# An antibody Fv against a YcgL domain

Target, YcgL domain-containing protein NCTC12872_00483 from Gammaproteobacteria (possibly one domain of it): MICAIYRSSKKEGMYLYIEKKEDFSSLPEELLNSFGKPQFAMLFNLKGEKQLRIASNDEVLNTIKQQGFYLQVPPLPENLLNSLK

Starting Fv: VH: DVQLQESGPSLVKPSQTLSLTCSVTGDSSTRGLWSWIRKFPGNRLEYMGYVTYDGGYLYNPSLKSRISITRDTSKNQYYLDLNSVTTEDTATYYCANKAGRYWGQGTLVTVSA VL: DIVLTQSPATLSVTPGNSVSLSCRASQSIDLYIHWYQQKSHESPRLLIKYLASRVSGIPSRFRGRGRGTRFRLSINSVETEDFGMYFCQQSGGFPITFGGGTKLEIK

Predicted starting complex, target first:
């Protein structure tokens, strides 16, 4: 599977992975609204030799097959970092 | 994947320090928050705080003067120290990682004279 | 602190029927809401993270939704293994907090 990867316009470091470029129909509207306007970043072959750094290619592939998208969030959410005293 | 196991005393006397260890096996290069959470009698959960693999930390303000969360990356261990305990600290203590994707089995700690 | 209020406290359901569990936040938490299941004598199990993203291996009958301060976990066609406690958790503000839980029990 070749997936399309999008950056969040609202949330730095947050990415959205979908199977078909520009097809956001699998996302709940509330989630897409919170993600913001998706900004296309790249196509990625989940069955290729290159591996994602943040998760296994198989985890992402299976999640997309299961629910139609994969949401990547940074390990330390930006909102908690910004709220540290 | 990652497996977490809490260890430490099951009984602690009031005014003492509660010390627990979270031992991690599997993928030792885990990123994100290494957290301690406790569950009181009556099913109330409290997020106690976290440490990151690079040494950053954040504690629940209700515990700030009493809590310390530390790590030993060479042993794949994370530690909880809670000072000056009272009977109100009786709870099941959990360690967790990857934003709650992985949890230990939990360990019941009773604070009693 | 951001308070999460879960309702109802107890929800009785016959297997095969569908339910919806409520979680209300005292202030907006955007998409930073998560849902856990905890059965007796088990550790919490993360079901939904970041509003609607199902954790790998969680059945599709579990769906998260909501906006702003109002969130719900739906379970379509409840199965016998679904009975137990359900907690919402927010990471939209400091400190991280949990709701008081909803007990899902057999009718």
């Amino acid at each position: 599977m070749i997936c399309a990867i999008y950056r969040s316009s609202k949330k730095e470091g947050m990415y959205l992975y979908i199977e078909k470029k520009e097809d956001f129909s699998s996302l709940p509207e509330e989630l897409l609204n919170s993600f913001g306007k998706p900004q296309f970043a790249m196509l990625f072959n989940l069955k290729g030799e290159k591996q994602l750094r943040i998760a296994s290619n198989d985890e992402v592939l299976n999640t997309i097959k299961q629910q139609g998208f994969y949401l990547q969030v940074p390990p330390l959410p930006e909102n908690l970092l910004n709220s540290l005293k | 994947d990652v497996q977490l196991q809490e260890s430490g005393p099951s009984l602690v006397k009031p005014s003492q320090t509660l010390s627990l260890t979270c031992s991690v096996t599997g993928d030792s290069s885990t990123r994100g928050l290494w957290s301690w959470i406790r569950k009181f009698p009556g099913n109330r959960l409290e997020y106690m705080g976290y440490v990151t693999y690079d040494g950053g930390y954040l504690y629940n303000p209700s515990l700030k003067s009493r809590i310390s969360i530390t790590r030993d990356t060479s042993k794949n261990q994370y530690y909880l120290d809670l000072n000056s305990v009272t009977t109100e600290d009786t709870a099941t203590y959990y360690c967790a990682n990857k934003a709650g994707r992985y949890w230990g089995q939990g360990t019941l700690v009773t604070v009693s004279a | 602190d951001i308070v999460l209020t879960q309702s109802p406290a107890t929800l009785s359901v016959t297997p095969g029927n569908s339910v919806s569990l409520s979680c209300r936040a005292s202030q907006s938490i955007d998409l930073y809401i998560h849902w856990y299941q905890q059965k007796s004598h088990e550790s919490p199990r993360l079901l939904i993270k970041y509003l609607a993203s199902r954790v790998s291996g969680i059945p599709s009958r579990f769906r998260g939704r909501g906006r702003g301060t109002r969130f719900r976990l739906s379970i379509n066609s409840v199965e016998t293994e679904d009975f137990g406690m359900y907690f919402c958790q927010q990471s939209g503000g400091f400190p991280i907090t949990f709701g008081g839980g909803t007990k899902l029990e057999i009718k």

Residues were numbered sequentially along each chain, with H: marking the heavy chain, L: the light chain and no prefix the target. All structures and binding outcomes were predicted in silico, and none was measured.

At the start, the light chain covered target K11, M14, the helical residues E30, L31 and S34, and parts of the Q66–S83 stretch. The heavy chain met L76 and L84. Each mutant was made from the working design, meaning the best so far, and compared with it.

## Around L76 and the K11–S34 patch

The H:Y50W, L:Y50M, L:S56Y mutant was predicted to bind far less strongly than the starting design. It could not be placed reliably, so the cause stayed unclear. L:Y50 had rested on V73, while H:Y50 had only grazed L76, and L:S56 had skirted T63 and Q66.

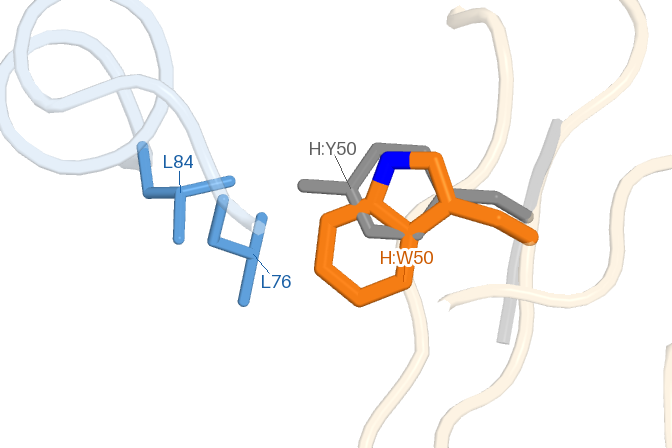
H:Y50W laid onto the earlier pose near L76 and L84, with the old side chain gray, the new one orange and target residues blue. In every panel, a dashed line is a polar contact in that particular model; only those that persist from model to model count as bonds in the text.

With H:G32V, H:L33M and L:S91H, predicted affinity was lower. The pose shifted, and neither new heavy-chain residue held the target, whereas H:L33 had lain against L76. L:H91 reached L76 instead, but the backbone hydrogen bonds from L:S91 and L:G92 to N79 disappeared, a possible source of the loss.

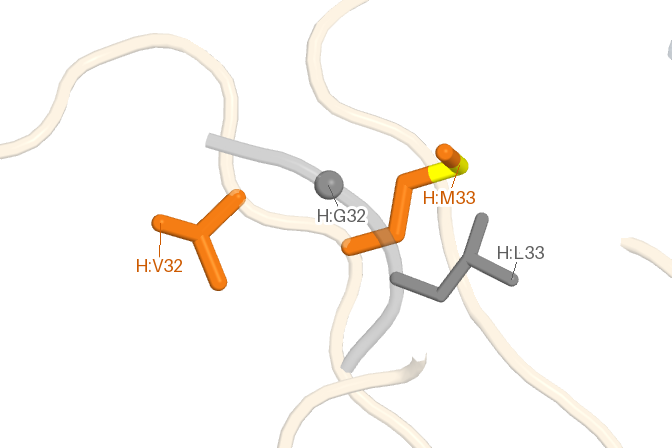
H:L33M and H:G32V, with the old binder laid onto the new pose and no target residue close enough to draw.

I read H:Y50T with L:D30S as a large loss for predicted binding. No dependable pose emerged. L:D30 had formed a salt bridge with K11 and a hydrogen bond to S34, and neutral serine could not supply that charge, although the threonine may also have contributed.

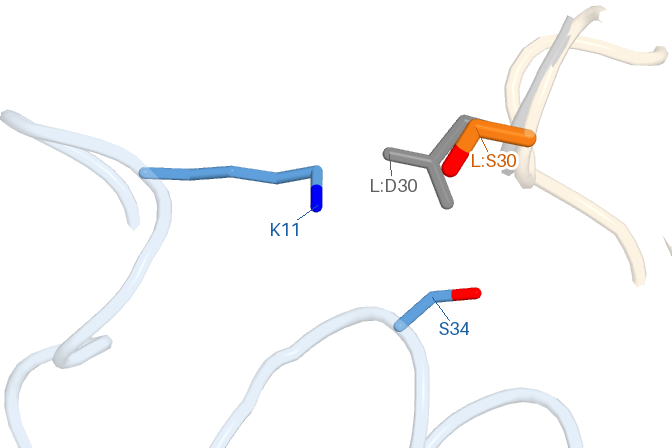
L:D30S laid onto the earlier pose beside K11 and S34.

For H:Y50F, H:K98Y and L:L31I, the computed outcome was positive. H:F50, lacking tyrosine's hydroxyl, settled against L76 and L84, and H:Y98 met L76 where lysine had made no lasting contact. Aromatic rings plausibly suited these nonpolar leucines. L:I31 kept M14 and gained target L31 but gave up K11 and S34, while H:Y57 gained a backbone-to-backbone hydrogen bond with K85. All three substitutions were carried forward.

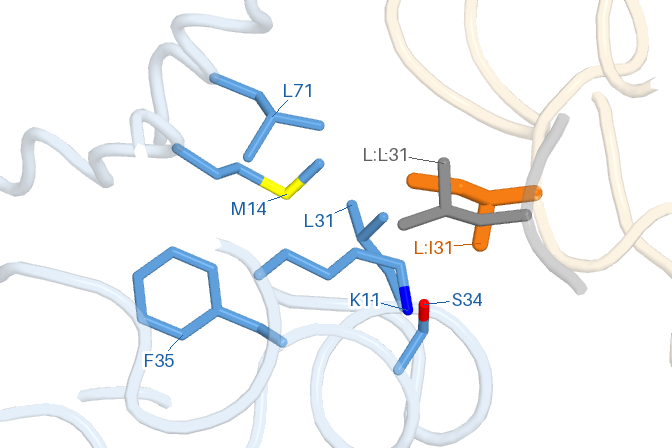
L:L31I among target K11, M14, L31, S34, F35 and L71.

The H:G56S, L:I31L, L:G92T mutant was predicted to bind more strongly and became the working design. The restored leucine recovered K11 and S34 while keeping M14 and target L31, suggesting that its shape fitted this patch better. H:S56 lay against L84, L:T92 brushed N79, and the L:G66 backbone gained a hydrogen bond to E30. No single substitution could be credited.

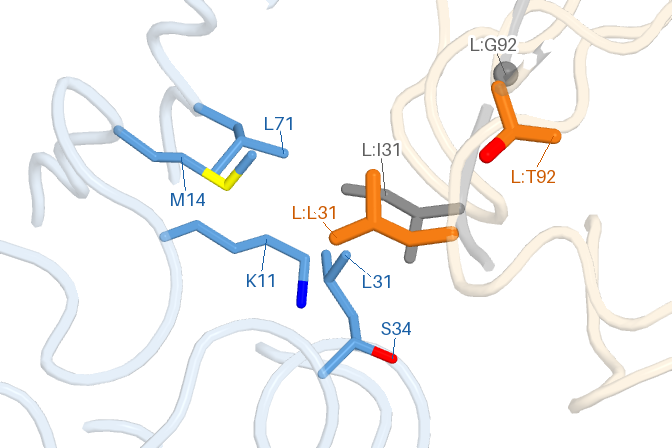
L:I31L and L:G92T, with target K11, M14, L31, S34 and L71.

## The target's C-terminus and CDR-L2

With H:T52S and H:Y57K, predicted affinity was about the same, and neither was kept. H:S52 lost threonine's contact with L84, and H:K57 lost tyrosine's hold on K85. New contacts elsewhere, with P77, N79 and L81, may have compensated.

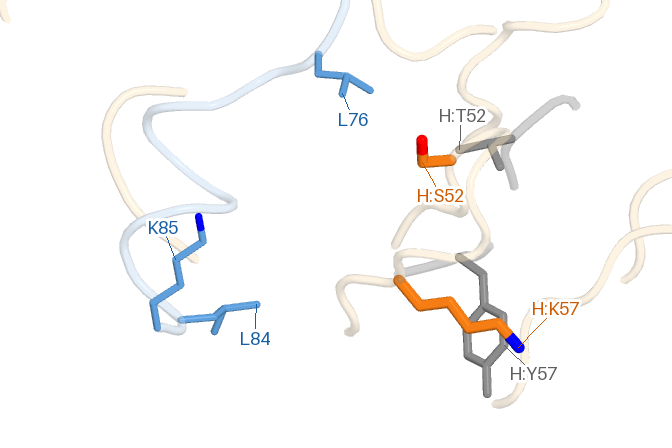
H:Y57K and H:T52S near L76, L84 and K85.

I took H:Y57T, L:Y50P and L:R54K as a heavy loss for modelled binding. The pose became uncertain. The original residues had held K85, V73 and Q67, respectively. Proline removed an aromatic ring and may also have distorted CDR-L2 by restricting its backbone.

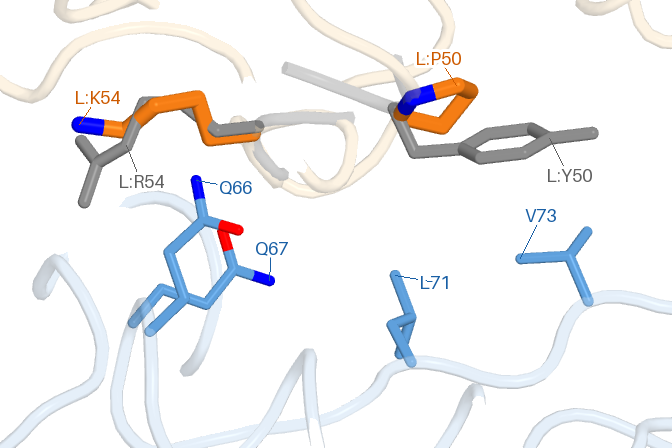
L:Y50P and L:R54K laid onto the earlier pose near Q66, Q67, L71 and V73.

For L:L31K, L:Y50K and L:S53V, the computed outcome was strongly negative. No credible placement was found. The lysines put charge where residues had covered nonpolar M14, L31 and V73, which was probably costly, and valine could not reproduce the hydrogen bond from L:S53 to Q67.

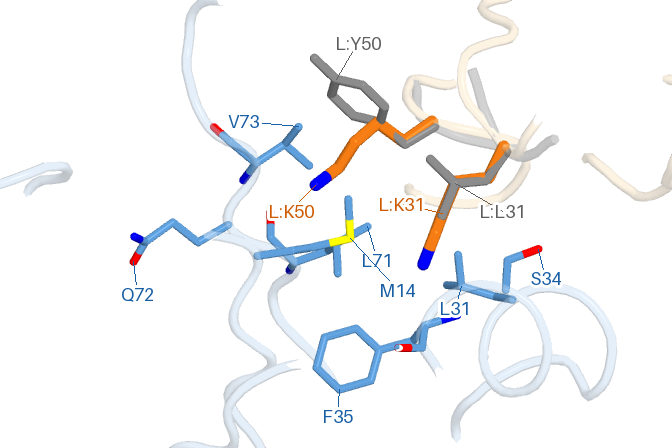
L:L31K and L:Y50K laid onto the earlier pose near target M14, L31, S34, F35, L71, Q72 and V73.

The H:G32D, L:V55E mutant was predicted to bind more tightly, and both substitutions were kept. Neither acidic residue touched the target consistently, so direct contacts did not explain the gain. Elsewhere, H:L33 and H:F50 picked up P77 and H:Y53 met L76, while H:F50 and H:Y98 left L76.

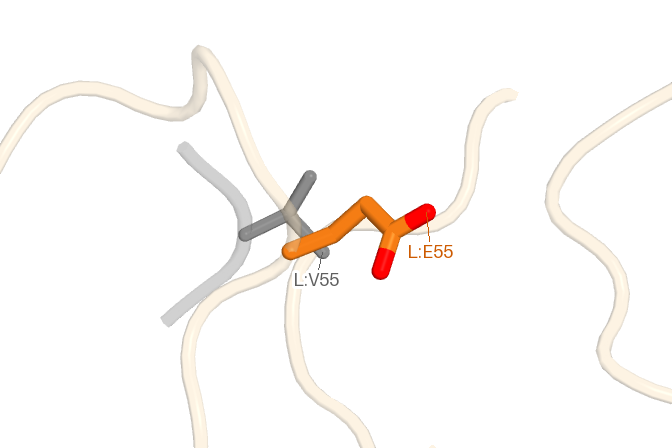
L:V55E, with no target residue close enough to draw.

## The L71–P77 stretch, E59 and Q67

With H:Y98I, L:Y50V and L:S56R, predicted affinity fell. H:I98 met L76 where tyrosine had met P77, and L:V50 still reached L71 and V73. L:R56 formed a salt bridge with E59, which may not have made up for replacing broad rings with smaller, branched side chains.

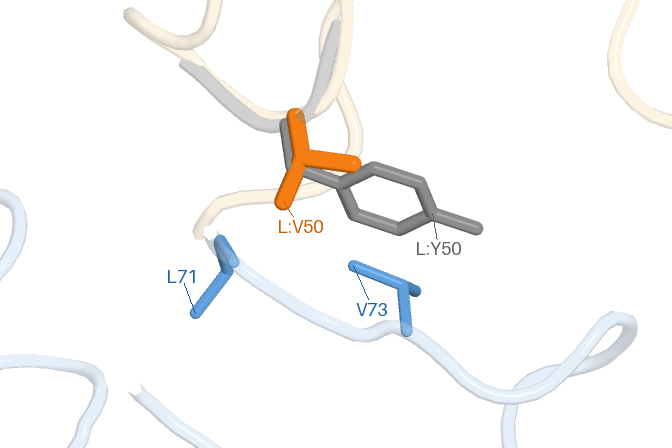
L:Y50V beside L71 and V73.

I counted H:L33D, H:Y53F and H:Y98D as a major loss for predicted binding. The original residues had together covered L76 and P77. Afterwards H:D33 only skimmed P75 and L76, and H:F53 and H:D98 had no stable contact. Carboxylates were probably poor partners for this leucine- and proline-rich loop.

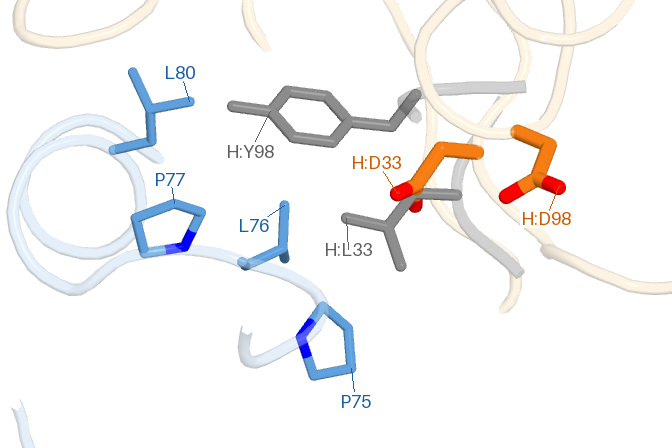
H:L33D and H:Y98D near P75, L76, P77 and L80.

For H:R101E with L:S53M, the computed outcome was flat, and the working design stood. The H:R101 salt bridge with E59 vanished, and L:M53 traded serine's hydrogen bond to Q67 for contact with F69, Y70 and L71. These effects may have cancelled.

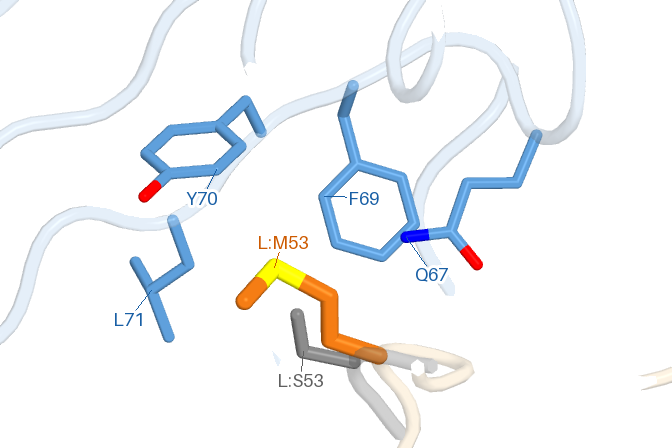
L:S53M beside Q67, F69, Y70 and L71.

The H:R101N, L:S53Q mutant was predicted to bind about as strongly as the working design and was not adopted. The E59 salt bridge was again lost. L:Q53 kept the bond to Q67, leaned on L71 and hydrogen-bonded to its backbone. Either the longer side chain compensated or the salt bridge had mattered little.

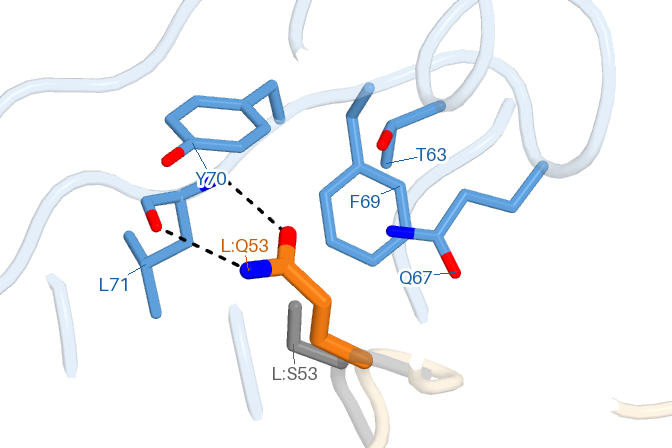
L:S53Q beside T63, Q67, F69, Y70 and L71.

## The E30–S34 helix and L80

With L:L51Y and L:I96W, predicted affinity was lower. L:Y51 added P28 to leucine's contacts with E30 and L31, and L:W96 pressed against L80, which isoleucine had only grazed. The added contacts did not explain the decline, though the bulkier rings may have disturbed the fit.

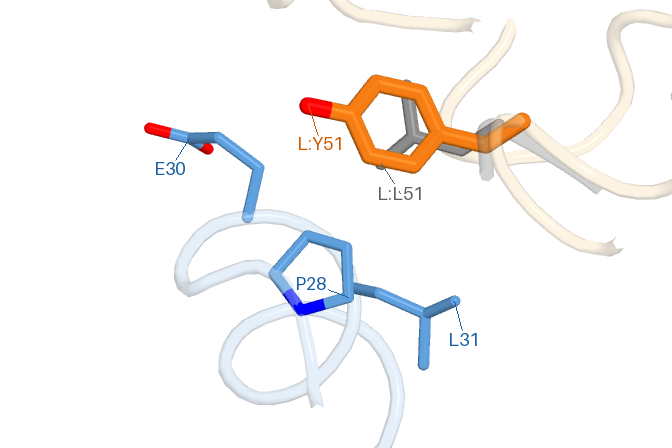
L:L51Y beside target P28, E30 and L31.

I read H:L58Y, L:D30S and L:Y50D as a severe loss for expected binding. The model settled on no trustworthy pose. H:L58 had nestled among L80, S83 and L84. Enlarging it, removing the charge opposite K11 and placing aspartate by nonpolar L71 and V73 could each have hurt.

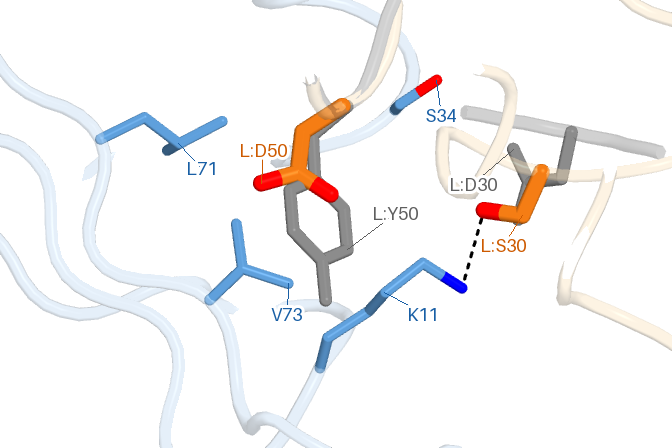
L:Y50D and L:D30S laid onto the earlier pose near K11, S34, L71 and V73.

For L:D30S, L:Y50F and L:G93Y, the computed outcome was sharply negative. L:S30 lost the salt bridge with K11 and the hydrogen bond to S34, a plausible cause. L:F50 kept V73 but lost L71, and L:Y93 only brushed N79 and L80.

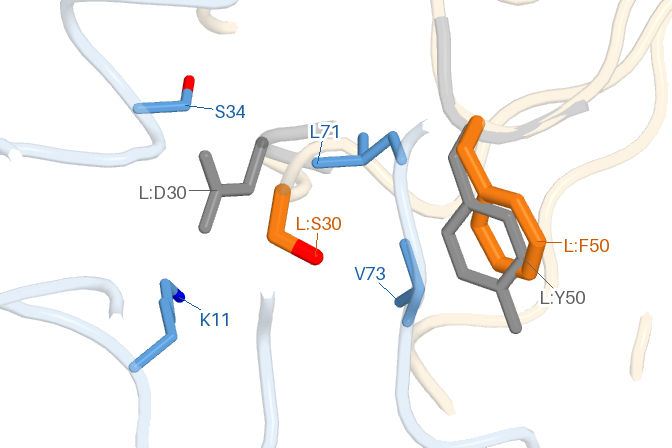
L:Y50F and L:D30S near K11, S34, L71 and V73.

## The resulting interface

The best design overall carried H:G32D, H:Y50F, H:G56S, H:K98Y, L:V55E and L:G92T. It had a confidently modelled interface and was predicted to bind far better than the start.

Final Fv: VH: DVQLQESGPSLVKPSQTLSLTCSVTGDSSTRDLWSWIRKFPGNRLEYMGFVTYDGSYLYNPSLKSRISITRDTSKNQYYLDLNSVTTEDTATYYCANYAGRYWGQGTLVTVSA VL: DIVLTQSPATLSVTPGNSVSLSCRASQSIDLYIHWYQQKSHESPRLLIKYLASRESGIPSRFRGRGRGTRFRLSINSVETEDFGMYFCQQSTGFPITFGGGTKLEIK

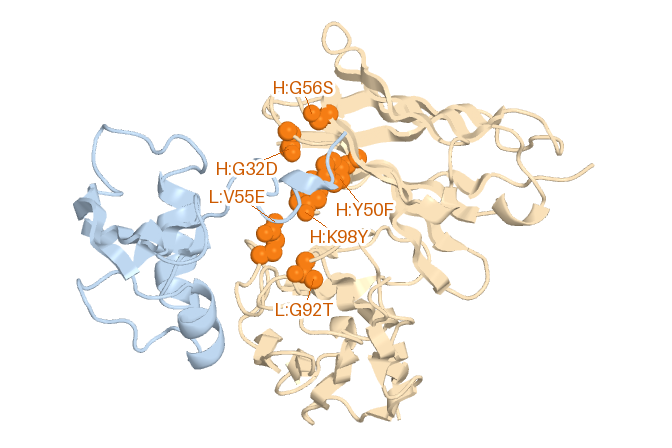
The whole final complex, with the target pale blue, the binder pale orange and side chains that differ from the start as orange spheres.

On the heavy chain, the predictions favored nonpolar and aromatic cover for L76, P77, L80 and L84, supplied by H:L33, H:F50, H:Y53, H:L58 and H:Y98. On the light chain, they favored aspartate at L:30 facing K11 and S34, leucines at L:31 and L:51 against the M14 and E30–S34 patch, and tyrosine at L:50 over L71 and V73. Every mutant that replaced L:D30 or L:Y50 fared worse, though each carried other substitutions too. The L:R65 salt bridge with E30 and backbone hydrogen bonds to Q67 and N79 completed the interface.

L:S53, H:R101, H:T52 and H:Y57 tolerated change in the pairs tried. The predictions argued against putting charges on the nonpolar patches, removing the acid opposite K11, or enlarging L:L51 and L:I96 together.